# Fitting antibody loops to a phage protein

The site on this phage protein posed a mixed chemical problem. Its loops exposed backbone groups that needed hydrogen-bond partners, while nonpolar side chains lay among charged ones. An antibody Fv had to cover that surface and compensate the polar groups for the water it displaced. All structures and binding effects described here, however plausible, were predictions rather than measurements.

Target sequence: MTIFETATREKFRYPSTKGQLTTEQLWELPLTAKSGFSLDDVAKAVNAELKAIDTESFVATETNPAKATLETKLEVVKHVIAIRLAEDQAAKAVAAKKLEKEKLIAVLGRKQDAVLENLTEAELLARINNL

Starting Fv: VH: EVQLVQSGGGLVQPGRSLRLSCTASGFDFKYSNMSWVRQAPGKGLEWVGFIGSKAFGGTTEYAASVKGRFTISRDDSKSIAYLQMNSLKTEDTAVYYCTRMEFIGGYWGQGTLVTVSS VL: DVVMTQSPLSLPVTPGEPASISCRSSQSLADSRGYTFVDWYLQKPGQSPQLLIYLISILASGVPDRFSGSGSGTDFTLKISRVEAEDVGVYYCMQRGDDNRYTFGPGTKVDIK

In silico complex, binder last:
Amino acid sequence: MTIFETATREKFRYPSTKGQLTTEQLWELPLTAKSGFSLDDVAKAVNAELKAIDTESFVATETNPAKATLETKLEVVKHVIAIRLAEDQAAKAVAAKKLEKEKLIAVLGRKQDAVLENLTEAELLARINNL
Amino acid sequence: EVQLVQSGGGLVQPGRSLRLSCTASGFDFKYSNMSWVRQAPGKGLEWVGFIGSKAFGGTTEYAASVKGRFTISRDDSKSIAYLQMNSLKTEDTAVYYCTRMEFIGGYWGQGTLVTVSS
Amino acid sequence: DVVMTQSPLSLPVTPGEPASISCRSSQSLADSRGYTFVDWYLQKPGQSPQLLIYLISILASGVPDRFSGSGSGTDFTLKISRVEAEDVGVYYCMQRGDDNRYTFGPGTKVDIK
């Protein structure tokens, strides 16, 4: 069973500065924010609760299914973060290629103008008269 | 079912103090943000203050009209939010609401009347 | 602080007719990820406020679809396509932005004329 199937079937909720979120709502958060409303802040909160469970006792006298749930929640949040980072990197790569293409087109235009500027007046008139 | 049950209102003289309580059930209180909103008789809603969950620093914010006089606190073990009101003035007379502000907006308590009169 | 204003402040209506309420903020409430935390609340006579709309345009659970919200930036609108008798009360817009300092509009009293 995928982590998202588990999250959906168990109706996971995630803590945030705006209250608890659904798994669908995670996708709409920014990666980081000064406000504290971000995927990074959600991940930190889930991780802190998970660490608090680990330090309650060195002697495990009872099963702790809450730990497994928190581990899965953290995995979901980390997965969303990883996909969002990959999407940002892909968008930057597309923008960078577009900017480079625009620069190359501008250079080509200047080289074509330089060729025209090296023509004699008679050569320019001949080209004009052939239009 | 989400419930916010308020208590602690009443009649007090100017300059005195009063503490309001808001007992929550039906949700995970320790991860929730809480606010207090008041409504003077015949007037609109006025935000009083905010307390965040301790998971996010437990920060507080206050309206300028009450800052320095009012203190919001929380007891996560009992699922209670408190509004401590000191140096009360007659203009503090209002119905006070506690509200849980979630991503999907606020759920409101029933309101508690505070009357400040000599 | 963000100041929220509303227009009109009083709105007499005839049942079955549309109604529209404007809300304006003193500064832009848009953020770069598309969340704008603007809510609409209805306070019926003698009751606590209740959530109608959150995030500008999303109906709260149990709210009839004759209610709608729209807007962006500084301008927000609540519409009722056909007013019913139970819609009487005071409507408040409210912002709950990232500074955790919330502000309400002054309210619009909707009443049957």
């Amino acid at each position: 069973m995928t982590i998202f199937e588990t999250a959906t079937r168990e109706k996971f909720r995630y803590p945030s500065t705006k209250g608890q979120l659904t798994t669908e709502q995670l996708w709409e958060l920014p990666l980081t924010a000064k406000s504290g409303f971000s995927l990074d802040d959600v991940a930190k909160a889930v991780n802190a609760e998970l660490k608090a469970i680990d330090t309650e006792s060195f002697v495990a006298t009872e099963t702790n299914p809450a730990k497994a749930t928190l581990e899965t929640k953290l995995e979901v949040v980390k997965h969303v973060i990883a996909i969002r980072l990959a999407e940002d990197q892909a968008a930057k790569a597309v923008a960078a290629k577009k900017l480079e293409k625009e620069k190359l087109i501008a250079v080509l235009g200047r080289k074509q103008d330089a060729v025209l500027e090296n023509l004699t007046e008679a050569e320019l008139l001949a080209r004009i008269n052939n239009l | 079912e989400v419930q916010l049950v308020q208590s602690g209102g009443g009649l007090v003289q100017p300059g005195r103090s009063l503490r309001l309580s808001c007992t929550a059930s039906g949700f995970d209180f320790k991860y929730s943000n809480m606010s207090w909103v008041r409504q003077a008789p015949g007037k609109g809603l006025e935000w009083v203050g905010f307390i965040g969950s301790k998971a996010f620093g437990g920060t507080t914010e206050y309206a300028a009209s009450v800052k320095g006089r009012f203190t919001i606190s929380r007891d996560d073990s009992k699922s209670i939010a408190y509004l401590q009101m000191n140096s009360l003035k007659t203009e503090d007379t209002a119905v006070y609401y506690c509200t849980r502000m979630e991503f999907i907006g606020g759920y409101w308590g029933q309101g508690t009347l505070v009357t400040v009169s000599s | 602080d963000v100041v929220m204003t509303q227009s009109p402040l009083s709105l007499p209506v005839t049942p079955g007719e549309p109604a529209s309420i404007s809300c304006r903020s003193s500064q832009s409430l848009a953020d770069s990820r598309g969340y704008t935390f603007v809510d609409w609340y209805l306070q019926k006579p003698g009751q606590s406020p209740q959530l109608l709309i959150y995030l500008i345009s999303i109906l709260a659970s149990g709210v009839p679809d004759r209610f709608s919200g729209s807007g962006s930036g500084t301008d927000f609108t609540l519409k009722i396509s056909r007013v019913e008798a139970e819609d009487v009360g005071v409507y408040y817009c409210m912002q709950r932005g990232d500074d955790n300092r919330y502000t309400f509009g002054p309210g619009t009293k909707v009443d049957i004329k």

HC and LC mark the antibody's heavy and light chains, numbered sequentially along each chain. Each round made changes to the parent, the best design up to that point.

## Round 1: HC Phe103Leu + LC Phe37Leu

Two aromatic residues became leucines. HC Phe103, in CDR-H3, had rested against target Leu21, Gln25 and Phe37 and shared a backbone hydrogen bond with target Lys18. LC Phe37, in CDR-L1, had touched target Lys18 and Phe37.

The variant underperformed in silico and had no reliable pose. Leucines may have covered this patch less well than rings, though the two effects could not be separated.

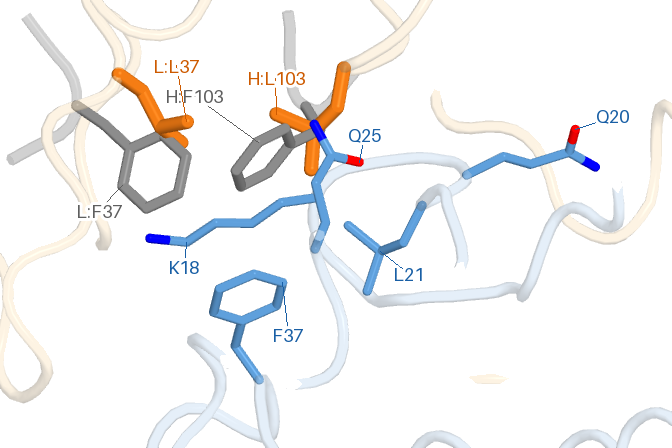
HC Phe103Leu + LC Phe37Leu, with old side chains in gray, new ones in orange, and target residues including Lys18, Leu21 and Phe37 in blue. The close-ups each come from a single predicted structure, whose polar contacts are dashed; the text goes by what most predictions agree on, which may be fewer bonds.

## Round 2: LC Arg96Asp

LC Arg96, in CDR-L3, had hydrogen-bonded to target Lys18 through its backbone. Changing it to aspartate was predicted to destabilize the complex. No dependable pose emerged, and a backbone contact alone did not explain why the side chain mattered.

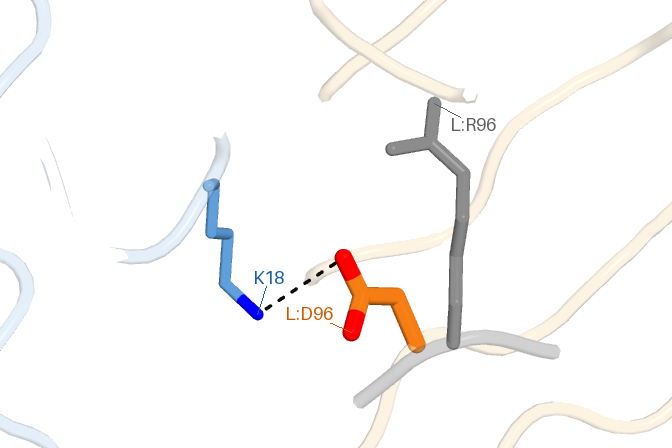
LC Arg96Asp beside target Lys18.

## Round 3: HC Phe103Asp

Aspartate replaced the HC Phe103 ring that lay against target Leu21, Gln25 and Phe37. This design underperformed the parent in silico and could not be placed with confidence. Burying a small charged group on a largely nonpolar patch was probably costly.

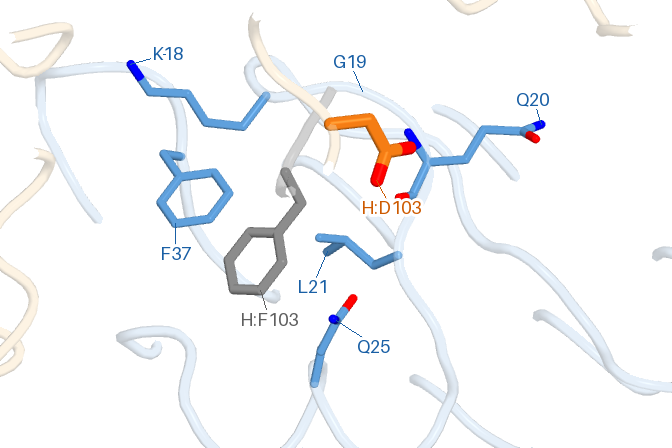
HC Phe103Asp laid onto the parent's pose, near target Leu21, Gln25 and Phe37.

## Round 4: HC Glu102Met

HC Glu102, in CDR-H3, had touched target Gly19 and hydrogen-bonded to the backbone of target Gln20. Methionine there was predicted to destabilize the complex. The pose was uncertain, but a thioether would likely be a poor substitute for carboxylate as a hydrogen-bond acceptor.

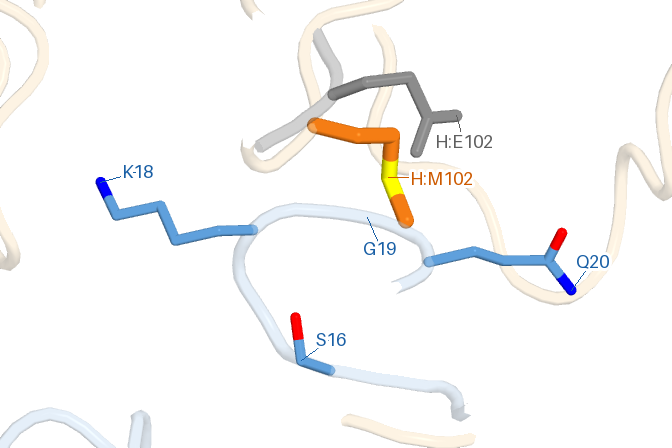
HC Glu102Met overlaid on the parent's pose, near target Gly19 and Gln20.

## Round 5: HC Lys30Thr

Threonine replaced HC Lys30, which had formed a salt bridge from CDR-H1 to target Glu49. The variant underperformed in silico, leaving the starting design as parent. No reliable pose resulted, but short, neutral threonine presumably could not make up for the ion pair.

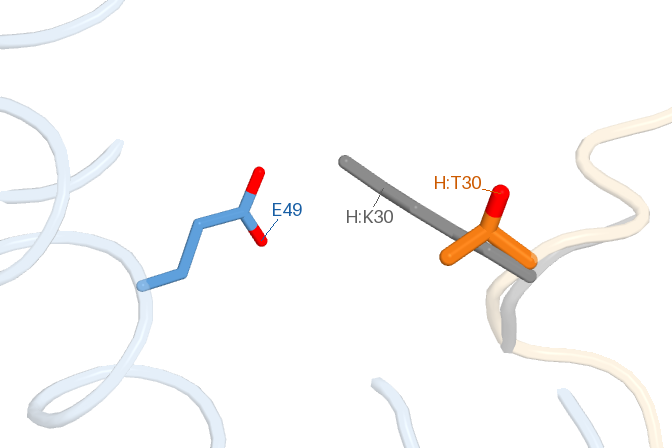
HC Lys30Thr laid onto the parent's pose, with target Glu49.

## Round 6: LC Phe37Trp

LC Phe37, which contacted target Lys18 and Phe37, became tryptophan. The change was predicted to stabilize the complex greatly and was carried forward.

Tryptophan kept both partners. Nearby, LC Tyr35 exchanged packing against target Glu28 for a hydrogen bond to its backbone, and elsewhere HC Tyr31 gained contacts with target Arg13 and Tyr14. The larger ring may have filled the space better and adjusted how the whole Fv sat.

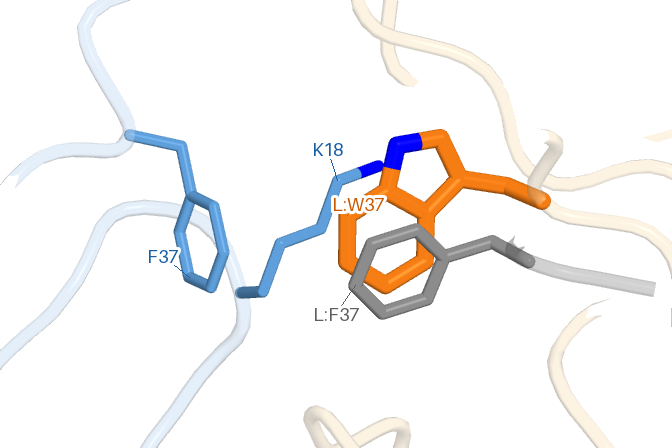
LC Phe37Trp with target Lys18 and Phe37.

## Round 7: HC Phe103Tyr + HC Ile104Asp

HC Phe103, against target Leu21, Gln25 and Phe37, gained a hydroxyl, while HC Ile104, which only grazed target Gln25, became aspartate. The pair outperformed the parent in silico, and both changes were kept.

Tyrosine preserved the ring's contacts and the backbone bond to target Lys18, and added a hydrogen bond to target Glu28. Aspartate still made little contact in this model. The new bond was a plausible cause, but neither change was tested alone.

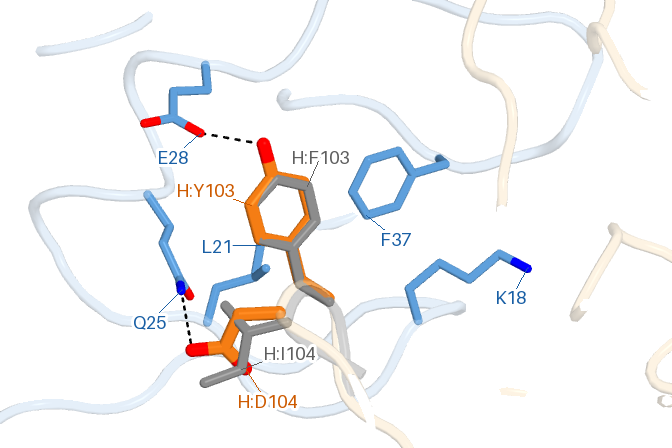
HC Phe103Tyr + HC Ile104Asp with target Leu21, Gln25, Glu28 and Phe37.

## Round 8: HC Phe56Tyr + HC Glu102Lys

Tyrosine replaced HC Phe56, the CDR-H2 residue covering target Pro15, Ser16, Thr17 and Ala45. Lysine replaced HC Glu102, the partner of target Gly19 and Gln20.

In silico, the design underperformed by a wide margin, with no trustworthy pose. Lysine's side chain cannot accept a hydrogen bond, which suggested the same difficulty as with methionine, although the added hydroxyl may also have contributed.

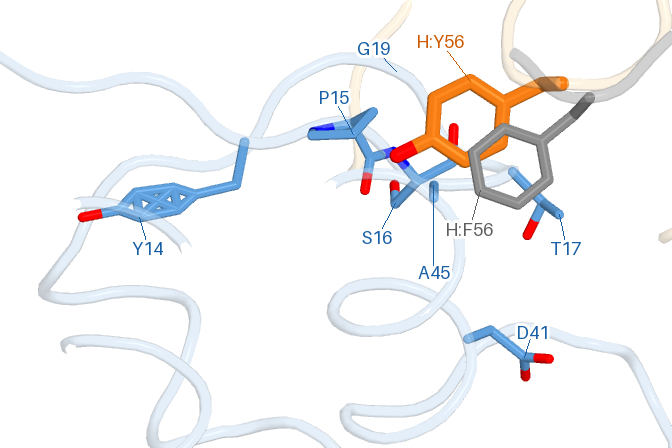
HC Phe56Tyr overlaid on the parent's pose, near target Pro15, Ser16, Thr17 and Ala45.

## Round 9: LC Asp31Leu + LC Arg33Tyr

In CDR-L1, LC Asp31, which had no persistent target contact, became leucine. LC Arg33, which touched target Pro30 and lay near the like charge of target Arg84, became tyrosine. Together they were predicted to destabilize the complex severely.

Tyrosine met target Pro30 and Phe37, and leucine found no steady partner. HC Tyr31, however, lost its contacts with target Arg13 and Tyr14 and a backbone bond to target Gln20. Either change might have shifted the Fv, so that a local gain came with distant losses.

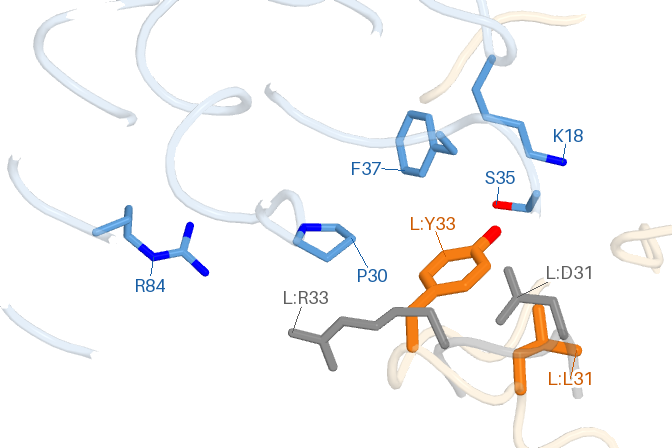
LC Asp31Leu + LC Arg33Tyr with target Pro30, Phe37 and Arg84.

## Round 10: HC Tyr103Val

HC Tyr103 had contacted target Leu21, Gln25 and Phe37 and hydrogen-bonded to target Glu28. With valine instead, the design underperformed in silico. Only the backbone bond to target Lys18 and the contact with target Phe37 survived, suggesting that valine was too short to span the patch.

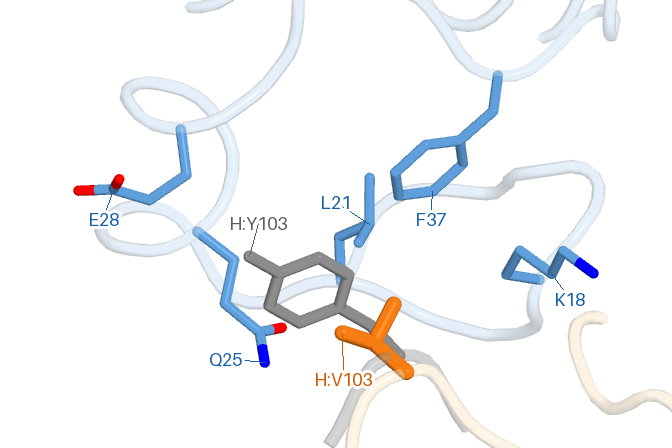
HC Tyr103Val with target Lys18, Leu21, Gln25, Glu28 and Phe37.

## Round 11: HC Tyr103Gln

Glutamine replaced the same tyrosine, which linked the nonpolar patch to target Glu28. The complex was predicted to be strongly destabilized, and its pose was unresolved. A flexible polar side chain apparently could not stand in for the ring.

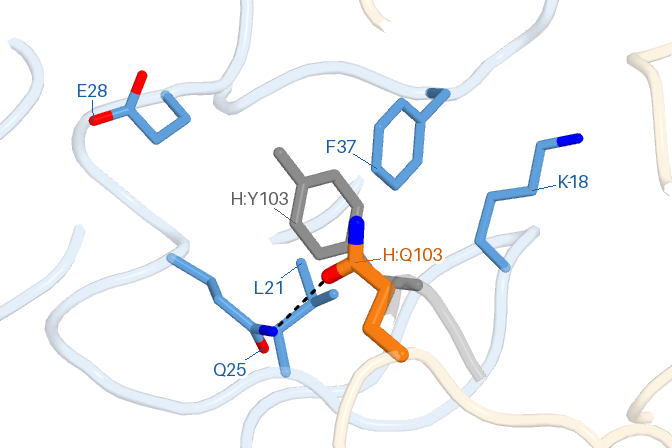
HC Tyr103Gln with target Leu21, Gln25, Glu28 and Phe37.

## Round 12: LC Arg33Asp

Aspartate reversed the charge of LC Arg33, beside target Pro30 and Arg84. This variant outperformed in silico and became the parent.

The aspartate touched target Ala33 and hydrogen-bonded to the backbones of target Lys34 and Ser35, as well as to the serine's side chain. These bonds, with relief of the repulsion from target Arg84, probably accounted for the gain.

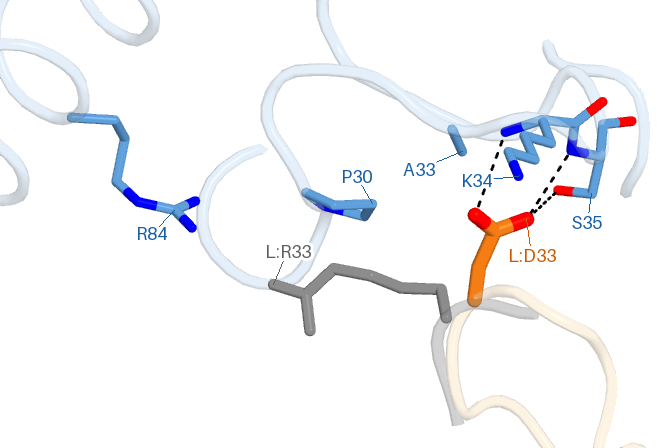
LC Arg33Asp with target Pro30, Ala33, Lys34, Ser35 and Arg84.

## Round 13: HC Met101Tyr + LC Gly97Asp

HC Met101, which brushed target Lys18 and Gly19, became tyrosine. LC Gly97, whose backbone hydrogen-bonded to that lysine, became aspartate. The combination was predicted to destabilize the complex.

Tyrosine packed against target Lys18 and hydrogen-bonded to it, but the lysine lost its bonds to the backbone at LC positions 96 and 97 and its salt bridge with LC Asp98. One new partner seemingly did not repay the loss of this CDR-L3 network.

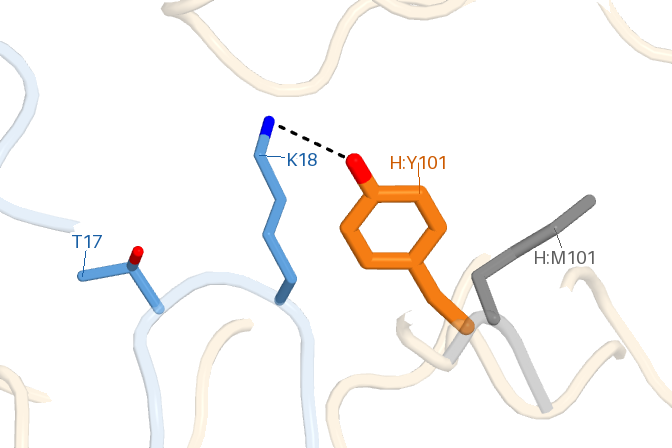
HC Met101Tyr with target Thr17 and Lys18.

## Round 14: HC Ser32Gly

Glycine replaced HC Ser32, a CDR-H1 residue in light contact with target Gly19 and Gln20. The variant roughly matched the parent in silico and was not kept. Glycine still grazed target Gly19, HC Arg100 gained a hydrogen bond to target Gln20, and HC Glu102 lost its packing against target Gly19. These shifts may have cancelled out.

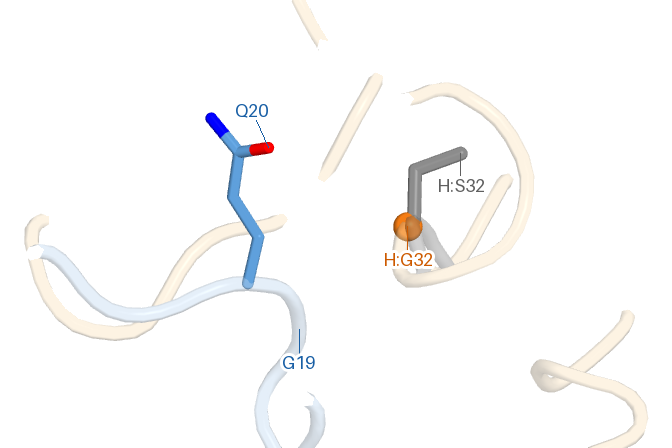
HC Ser32Gly with target Gly19 and Gln20.

## Round 15: HC Asp28Thr + LC Asp33His

HC Asp28, whose backbone bonded to target Gln20, became threonine. LC Asp33, which engaged target Ala33, Lys34 and Ser35, became histidine. Predicted stability was essentially unchanged, so the parent stayed.

Threonine kept the backbone bond, added another hydrogen bond to target Gln20 and touched target Arg13. Histidine contacted target Pro30 and Ala33 and bonded to the backbone of target Thr32. HC Tyr31 also reached target Lys73, and HC Phe56 reached target Asp41. The gains perhaps only offset the bonds lost with LC Asp33.

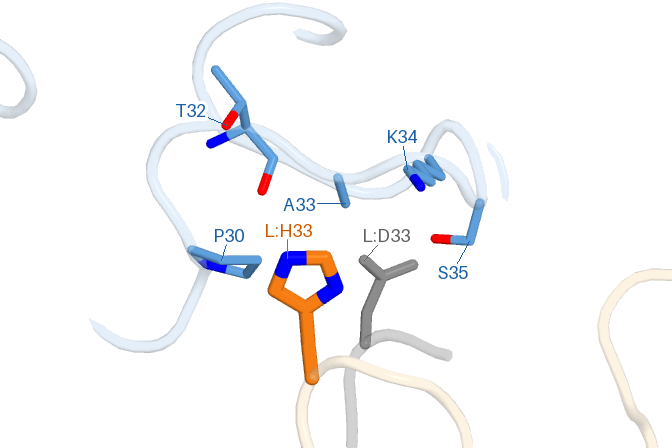
LC Asp33His with target Pro30, Thr32, Ala33, Lys34 and Ser35.

## The resulting design

The best design carried HC Phe103Tyr + HC Ile104Asp + LC Arg33Asp + LC Phe37Trp and far outperformed the start in silico. In its final model, HC Asp104 also hydrogen-bonded to target Gln25.

Final Fv: VH: EVQLVQSGGGLVQPGRSLRLSCTASGFDFKYSNMSWVRQAPGKGLEWVGFIGSKAFGGTTEYAASVKGRFTISRDDSKSIAYLQMNSLKTEDTAVYYCTRMEYDGGYWGQGTLVTVSS VL: DVVMTQSPLSLPVTPGEPASISCRSSQSLADSDGYTWVDWYLQKPGQSPQLLIYLISILASGVPDRFSGSGSGTDFTLKISRVEAEDVGVYYCMQRGDDNRYTFGPGTKVDIK

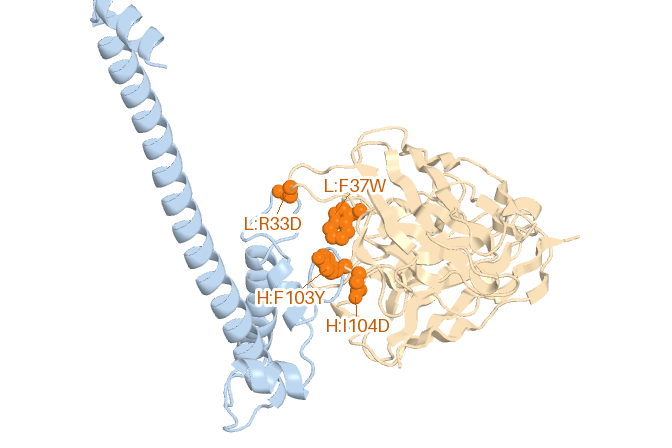
The final complex, with the target in pale blue, the Fv in pale orange and the changed side chains as orange spheres.

## What the target wanted

The predictions favored large aromatics around target Phe37: tryptophan at LC 37 and tyrosine at HC 103, whose hydroxyl reached target Glu28. HC Tyr31 and HC Phe56 supplied further rings around target Pro15.

Among polar residues, they favored lysine at HC 30 opposite target Glu49, glutamate at HC 102 for the backbone of target Gln20, and aspartate over arginine at LC 33, where histidine was also tolerated alongside a second change. LC Arg96, Gly97 and Asp98 held target Lys18.

The changes to avoid, by these predictions, were nonaromatic replacements at HC 103, removal of the charged partners at HC 30 and HC 102, and new contacts gained at the expense of HC Tyr31 or the network around target Lys18.